The target is an MSP domain-containing protein from Flavipsychrobacter stenotrophus, or possibly one domain of it. The site centres on a helix that mixes charged and hydrophobic side chains, with a strand beside it. The binder is a nanobody of 122 residues, numbered sequentially along the chain.

Target sequence: MSNSIPQVKLANVDSAHTTFATILTNPRLTTGLPNCKVTEFTISFTIKDGKTFGPYPTHGNMLTDEQKIVLKNIRNEHVRILVERINIRCDEQDFQPKNIVLDF

Starting nanobody: QVQLVESGGGSAQPGGSLRLSCAVSGSNVRYMTIGWFRQAPGKQRELVARIKLFLDRTNYADSVKGRFTISRDNGWNTVYLQSNSLKPEDSAVYYCNVEKTRPDVDDDEDYWGQGTQVTVSS

Predicted complex (target, then binder):
Amino acid sequence: MSNSIPQVKLANVDSAHTTFATILTNPRLTTGLPNCKVTEFTISFTIKDGKTFGPYPTHGNMLTDEQKIVLKNIRNEHVRILVERINIRCDEQDFQPKNIVLDF
Amino acid sequence: QVQLVESGGGSAQPGGSLRLSCAVSGSNVRYMTIGWFRQAPGKQRELVARIKLFLDRTNYADSVKGRFTISRDNGWNTVYLQSNSLKPEDSAVYYCNVEKTRPDVDDDEDYWGQGTQVTVSS
């Protein structure tokens, strides 16, 4: 493990571009490290005309049903997903990793 | 579960108007797409108009653009199809359709009304 804060991924996506189906089949945030768990995050969705849905403060590491329904309702738009205010807990210590930005 | 009540069908003269209504009940109505399909004898059922309530966006078949308007009431319970400048080729059974978004990749839930006849005299 490096000395940096672990990167968090949504749906295990490595690139900035993805699909709604990829997100909906694996709607969780992960660290890739067994001793770290995502405990909270805030997610928002912005479509091309500038309309934003959220922010949705969320406990745990999973998108809620409402967030998935919102995302599915805008799936034919150009969507930017922002995940911010992420907290991870590693062995009883908390860390704030970088925001996640995805497009589809 | 979703319940639908259609109304407003009937007869009209060419150039006339009818207003179809679809009253919808159920949970999470704002995440529904509600629309109208029609089927004339011997033809396949075709989309007429739909409104995605969450985005307040509408889509129309080319054959009805400029003549038909889909709208909703303030309470999100009733969707209307205002059908103006009616032509004999608009004669069909009109069906209300509701698609209710599910929180997964599976197809959305799909509900249909019983249909209401629209007849435009030649």

Every structure and outcome here comes from a prediction model, and no binding has been measured.

At the start, the binder's CDR1 reaches Glu66, Ile69 and Val70 on the target's helix. CDR2 settles against the target's Phe53 and Ile74, while CDR3 runs past its Lys68, Lys72 and Asn73. All replacements are in the binder, and each round starts from the best design so far.

The predicted effect of the first replacement, T101N, is a reduction in binding. Thr101 in CDR3 touches the target's Ile69 and Lys72 and hydrogen bonds to Asn73. Asparagine keeps that bond but loses Ile69, perhaps because it lacks threonine's methyl group.

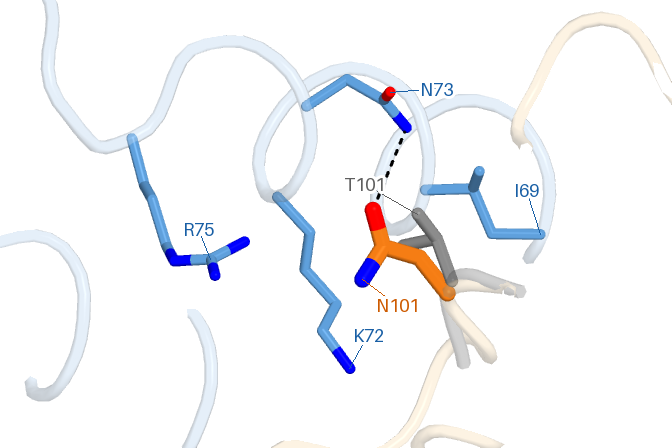
T101N beside the target's Ile69, Lys72 and Asn73, with the old side chain gray, the new one orange and target residues blue. Dashes in these pictures mark polar contacts in a single prediction; only those that persist from model to model count as bonds in the text.

Introduce Y31A and D108I, and what you get is a steep decline in predicted binding. Tyr31 in CDR1 had covered the target's Ile69 and Val70 and hydrogen bonded to Glu66, while Asp108 in CDR3 formed a salt bridge with Lys72. The model cannot place this variant reliably, and either loss could be responsible.

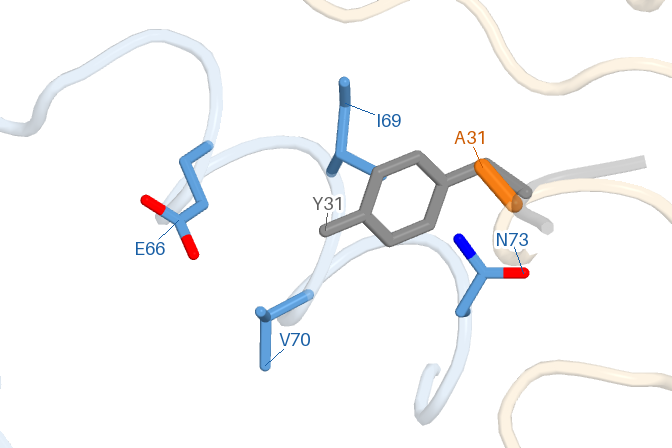
Y31A with the target's Glu66, Ile69 and Val70.

Next, CDR3 is altered by P103W and V105Q. The modelled grip loosens. Pro103 had rested against the target's Asp65, Lys68 and Ile69, and Val105 against Leu24 and Thr25. Added bulk or added polarity might suit these spots poorly, but the variant's position is too uncertain to tell.

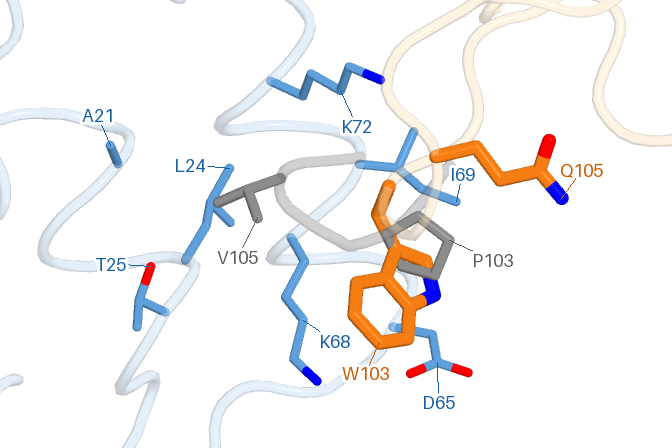
P103W and V105Q near the target's Leu24, Thr25, Asp65, Lys68 and Ile69.

For D110N, the computed call is better. This removes a negative charge from CDR3, but neither side chain touches the target consistently, and the binder's Val105 even loses contact with Thr25. The contacts do not explain the gain. D110N is carried forward.

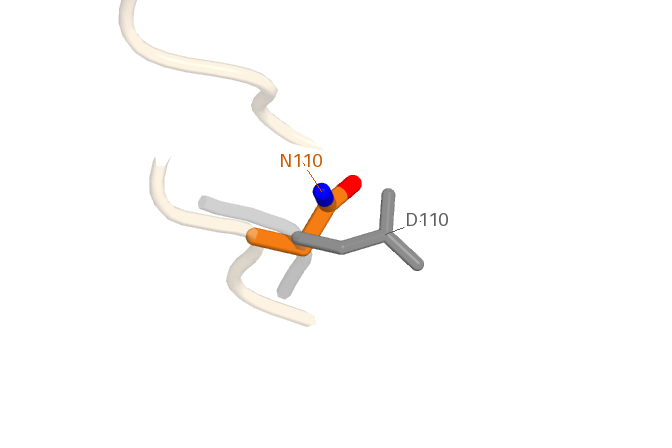
D110N, with no target residue close enough to draw.

Introduced into this binder, Y31V is a major setback for predicted binding. Valine still touches the target's Ile69 but gives up Val70 and the hydrogen bond to Glu66. The binder's Thr101 also loses its bond to Asn73. A short side chain seems unable to span the helix as the ring does.

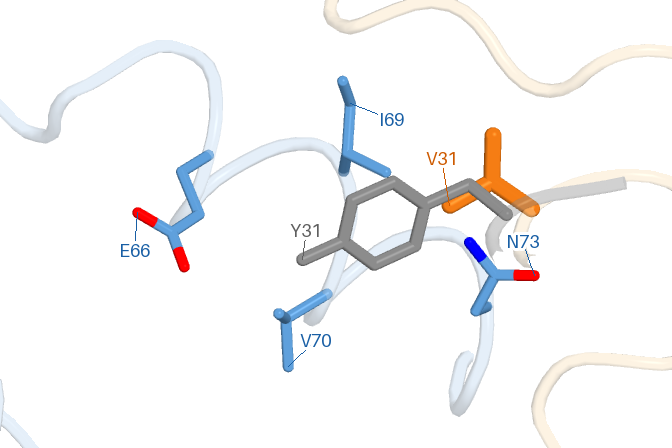
Y31V against the target's Glu66, Ile69, Val70 and Asn73.

The effect of F54L and L55Y in CDR2, judged against the best design so far, is a predicted improvement. Leu54 keeps the target's Phe53, Val70 and Asn73 but lets go of Ile74. Where Leu55 touched Phe53 and Ile74, Tyr55 also reaches Ile47, Lys51 and Glu77, hydrogen bonding to the last. The binder's Tyr31 and Lys52 gain hydrogen bonds with Asn73. The wider coverage may help, though credit belongs to the pair, and both are kept.

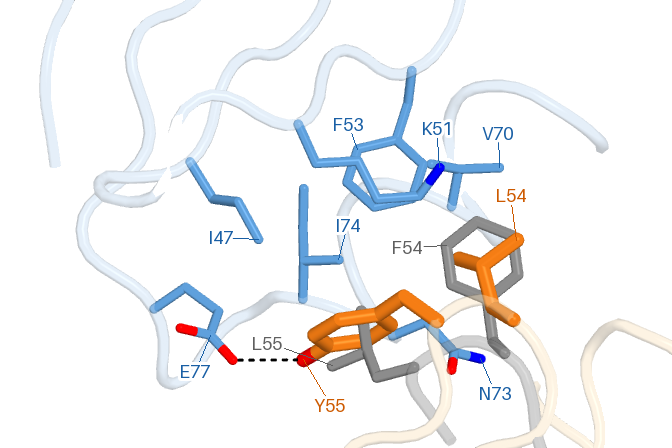
F54L and L55Y among the target's Ile47, Lys51, Phe53, Ile74 and Glu77.

Make Y55F and P103K together, and predicted binding falls sharply. Phe55 keeps tyrosine's packing but has no hydroxyl to offer the target's Glu77. Lys103 puts a positive charge near the target's Lys68, where proline had fitted. Repulsion is a plausible cause, but this round cannot separate it from the lost bond.

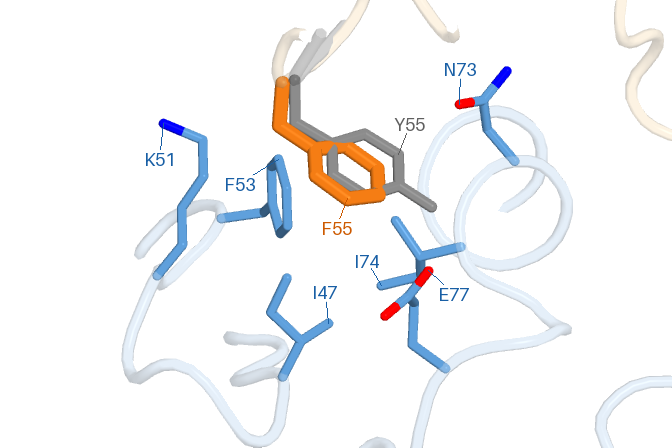
Y55F beside the target's Phe53, Ile74 and Glu77.

CDR2 is then altered by K52E and Y55E. The computed grip is much weaker, and no dependable binding position emerges. Lys52 had hydrogen bonded to the backbone of the target's Asn73, despite lying near the positive Arg75. Glutamate cannot donate that bond, and at position 55 it would bring negative charge to a largely hydrophobic patch beside Glu77.

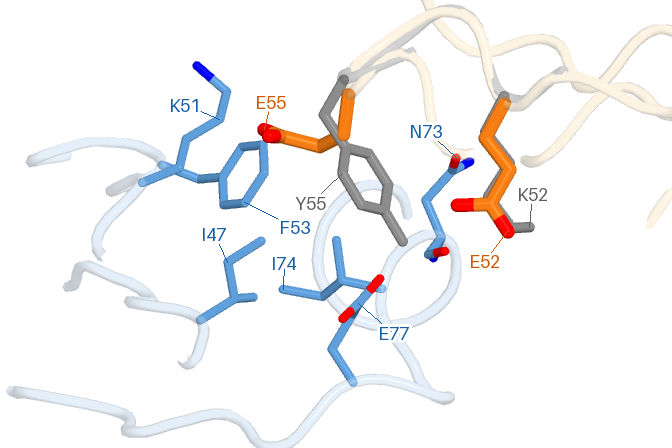
K52E and Y55E laid onto the earlier design's pose, near the target's Phe53, Asn73 and Glu77.

For T33I with Y55I, the predicted verdict is worse. Position 33 in CDR1 has no lasting contact with the target before or after. Ile55 retains the target's Phe53 and Glu77 but loses Ile47, Lys51, Ile74 and the hydrogen bond. Either the smaller footprint or an indirect effect from position 33 could account for the decline.

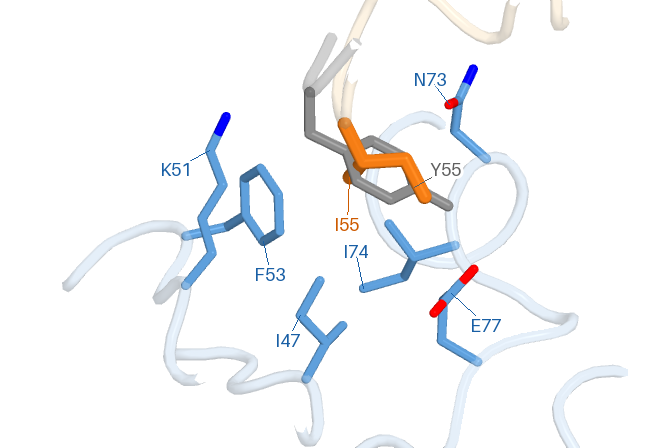
Y55I with the target's Ile47, Lys51, Phe53, Ile74 and Glu77.

Introduced together, Y55R and D106A are a large setback for modelled binding. Arginine might pair with the target's Glu77, but it also replaces an aromatic ring with a positive charge near Lys51. Asp106 in CDR3 had a backbone hydrogen bond with Lys72. The variant has no trustworthy placement, so the cause stays open.

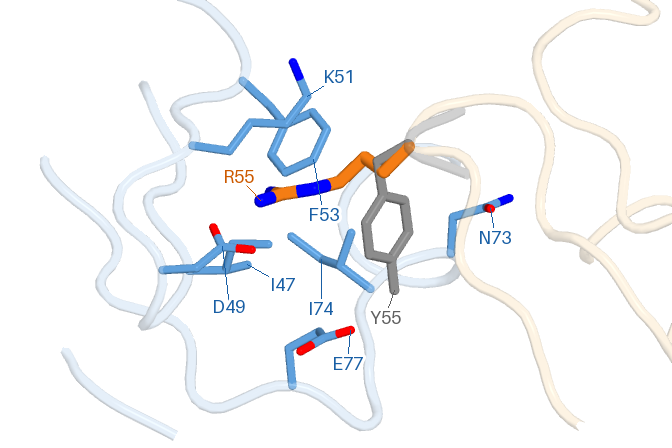
Y55R laid onto the earlier design's pose, near the target's Lys51, Phe53 and Glu77.

The computed effect of K100V and R102K in CDR3 is an improvement in binding. Position 100 makes no stable contact with either side chain, and Lys102 keeps arginine's backbone hydrogen bond to the target's Lys72. Nearby, the binder's Asp104 gains a salt bridge with Lys68. A less positive loop may sit better against these lysines. Both replacements are carried forward.

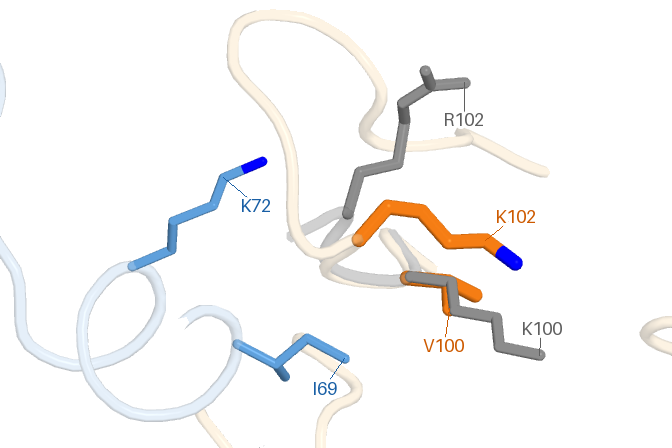
K100V and R102K near the target's Ile69 and Lys72.

Introduce M32Y and Y55I, and you get no real shift in predicted binding. Position 32 in CDR1 has no consistent contact either way. Ile55 again touches just the target's Phe53 and Glu77, and the binder's Lys52 trades its hydrogen bond with Asn73 for simple packing. The pair is not adopted.

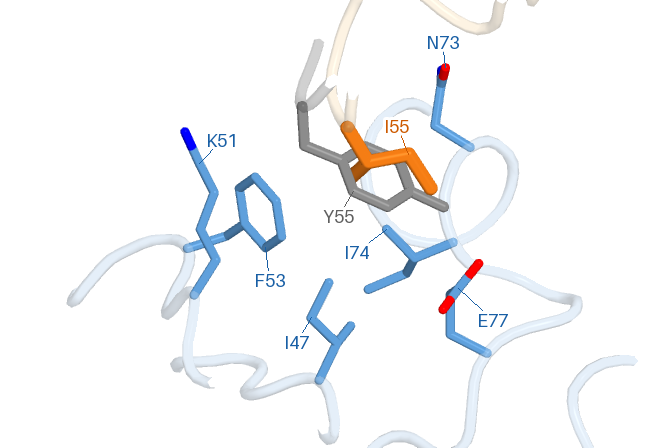
Y55I next to the target's Phe53, Asn73 and Glu77.

The binder is next altered by Y31F and T101P. Its modelled grip stays about as it was. Phe31 loses the hydrogen bond to the target's Glu66 but still lies across Glu66, Ile69 and Val70, suggesting that the ring matters more than the hydroxyl. Pro101 keeps only Ile69, and the salt bridges from the binder's Asp104 and Asp107 disappear. The best design so far stands.

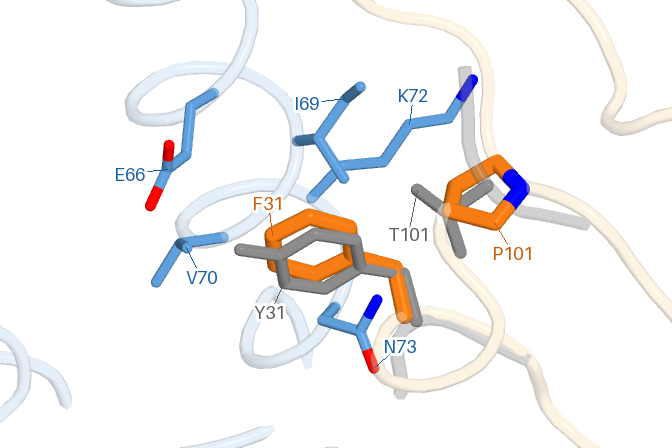
Y31F and T101P along the target's Glu66, Ile69, Val70, Lys72 and Asn73.

For Y55I alone, the computed call is little difference. Isoleucine holds on to the target's Phe53 and Glu77, so tyrosine's longer reach and hydrogen bond appear dispensable here. This points to T33I in the earlier decline, although that round began from a different design. Tyr55 stays.

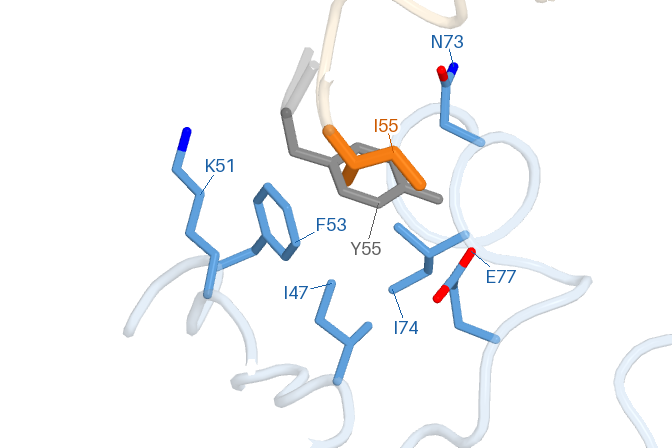
Y55I facing the target's Phe53, Ile74 and Glu77.

Introduced into this binder, Y55L and T101V are a setback for predicted binding. Leu55 touches the target's Phe53 and Ile74 but, unlike tyrosine or isoleucine, misses Glu77. Val101 preserves threonine's packing on Ile69 and Lys72 without the hydrogen bond to Asn73. The proline variant lacked that bond too and held level, so its loss is not a sufficient explanation.

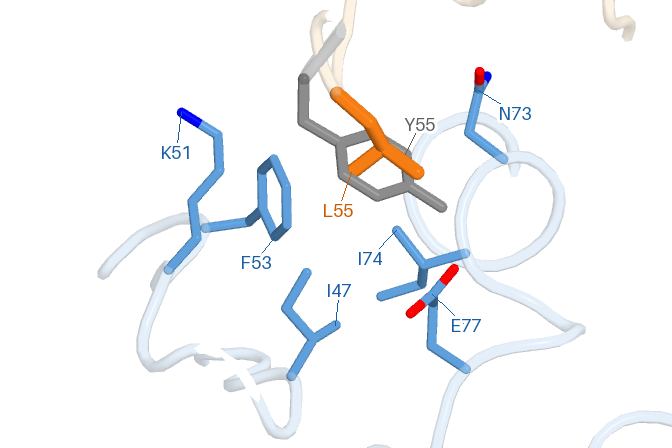
Y55L with the target's Phe53, Ile74 and Glu77.

The effect of P103A on predicted binding is about neutral. Alanine touches the target's Asp65, Lys68 and Ile69 just as proline does, so a small side chain seems to be enough without the rigid ring. Pro103 remains.

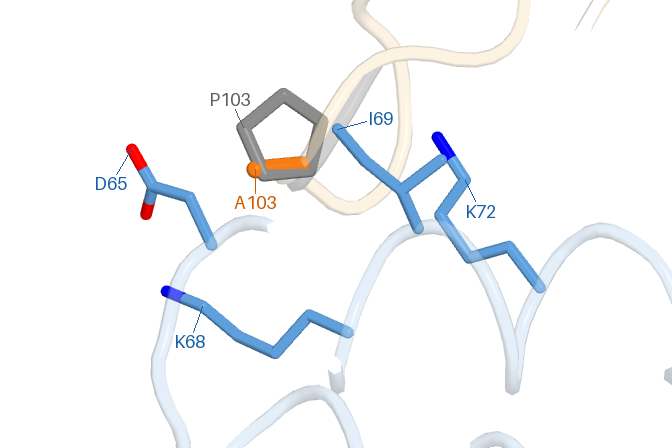
P103A against the target's Asp65, Lys68 and Ile69.

Introduce K102Q and P103Y, and the result is a decline in modelled binding. Gln102 keeps the backbone bond to the target's Lys72, and Tyr103 keeps proline's contacts. However, the binder's Asp104 and Asp107 lose their salt bridges with Lys68 and Lys72. A bulky ring may nudge the loop, though glutamine could contribute as well.

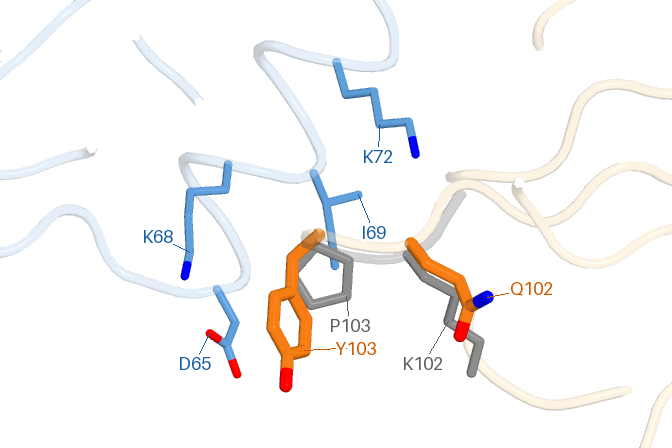
K102Q and P103Y beside the target's Asp65, Lys68, Ile69 and Lys72.

The best design overall carries F54L, L55Y, K100V, R102K and D110N. It is predicted to bind far better than the starting nanobody, and the model places its interface with confidence.

Final nanobody: QVQLVESGGGSAQPGGSLRLSCAVSGSNVRYMTIGWFRQAPGKQRELVARIKLLYDRTNYADSVKGRFTISRDNGWNTVYLQSNSLKPEDSAVYYCNVEVTKPDVDDDENYWGQGTQVTVSS

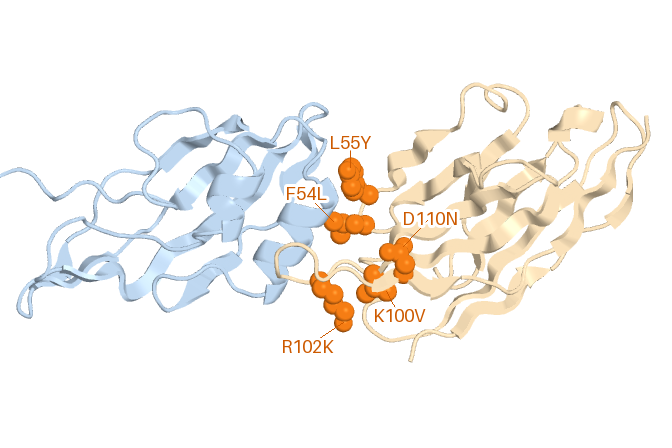
The final complex, with the target pale blue, the binder pale orange and the side chains that differ from the start as orange spheres.

For this target, the predictions favor an aromatic ring at binder position 31, lying across the target's Ile69 and Val70. In CDR2 they favor Leu54 with tyrosine or isoleucine at 55, covering the target's Phe53 and reaching Glu77, which also pairs with the binder's Arg57. In CDR3 they favor threonine at 101, in touch with Ile69, and a small residue at 103. The binder's Asp104, Asp107 and Asp108 meet the positive charges of the target's Lys68 and Lys72, and the loop fares better with the neutral Asn110 and with Val100 alongside Lys102.

The clearest things to avoid are a short side chain at 31 and asparagine at 101. Charged residues at 55 and bulky or positive ones at 103 also fare poorly in the predictions, though each was tried only alongside another replacement.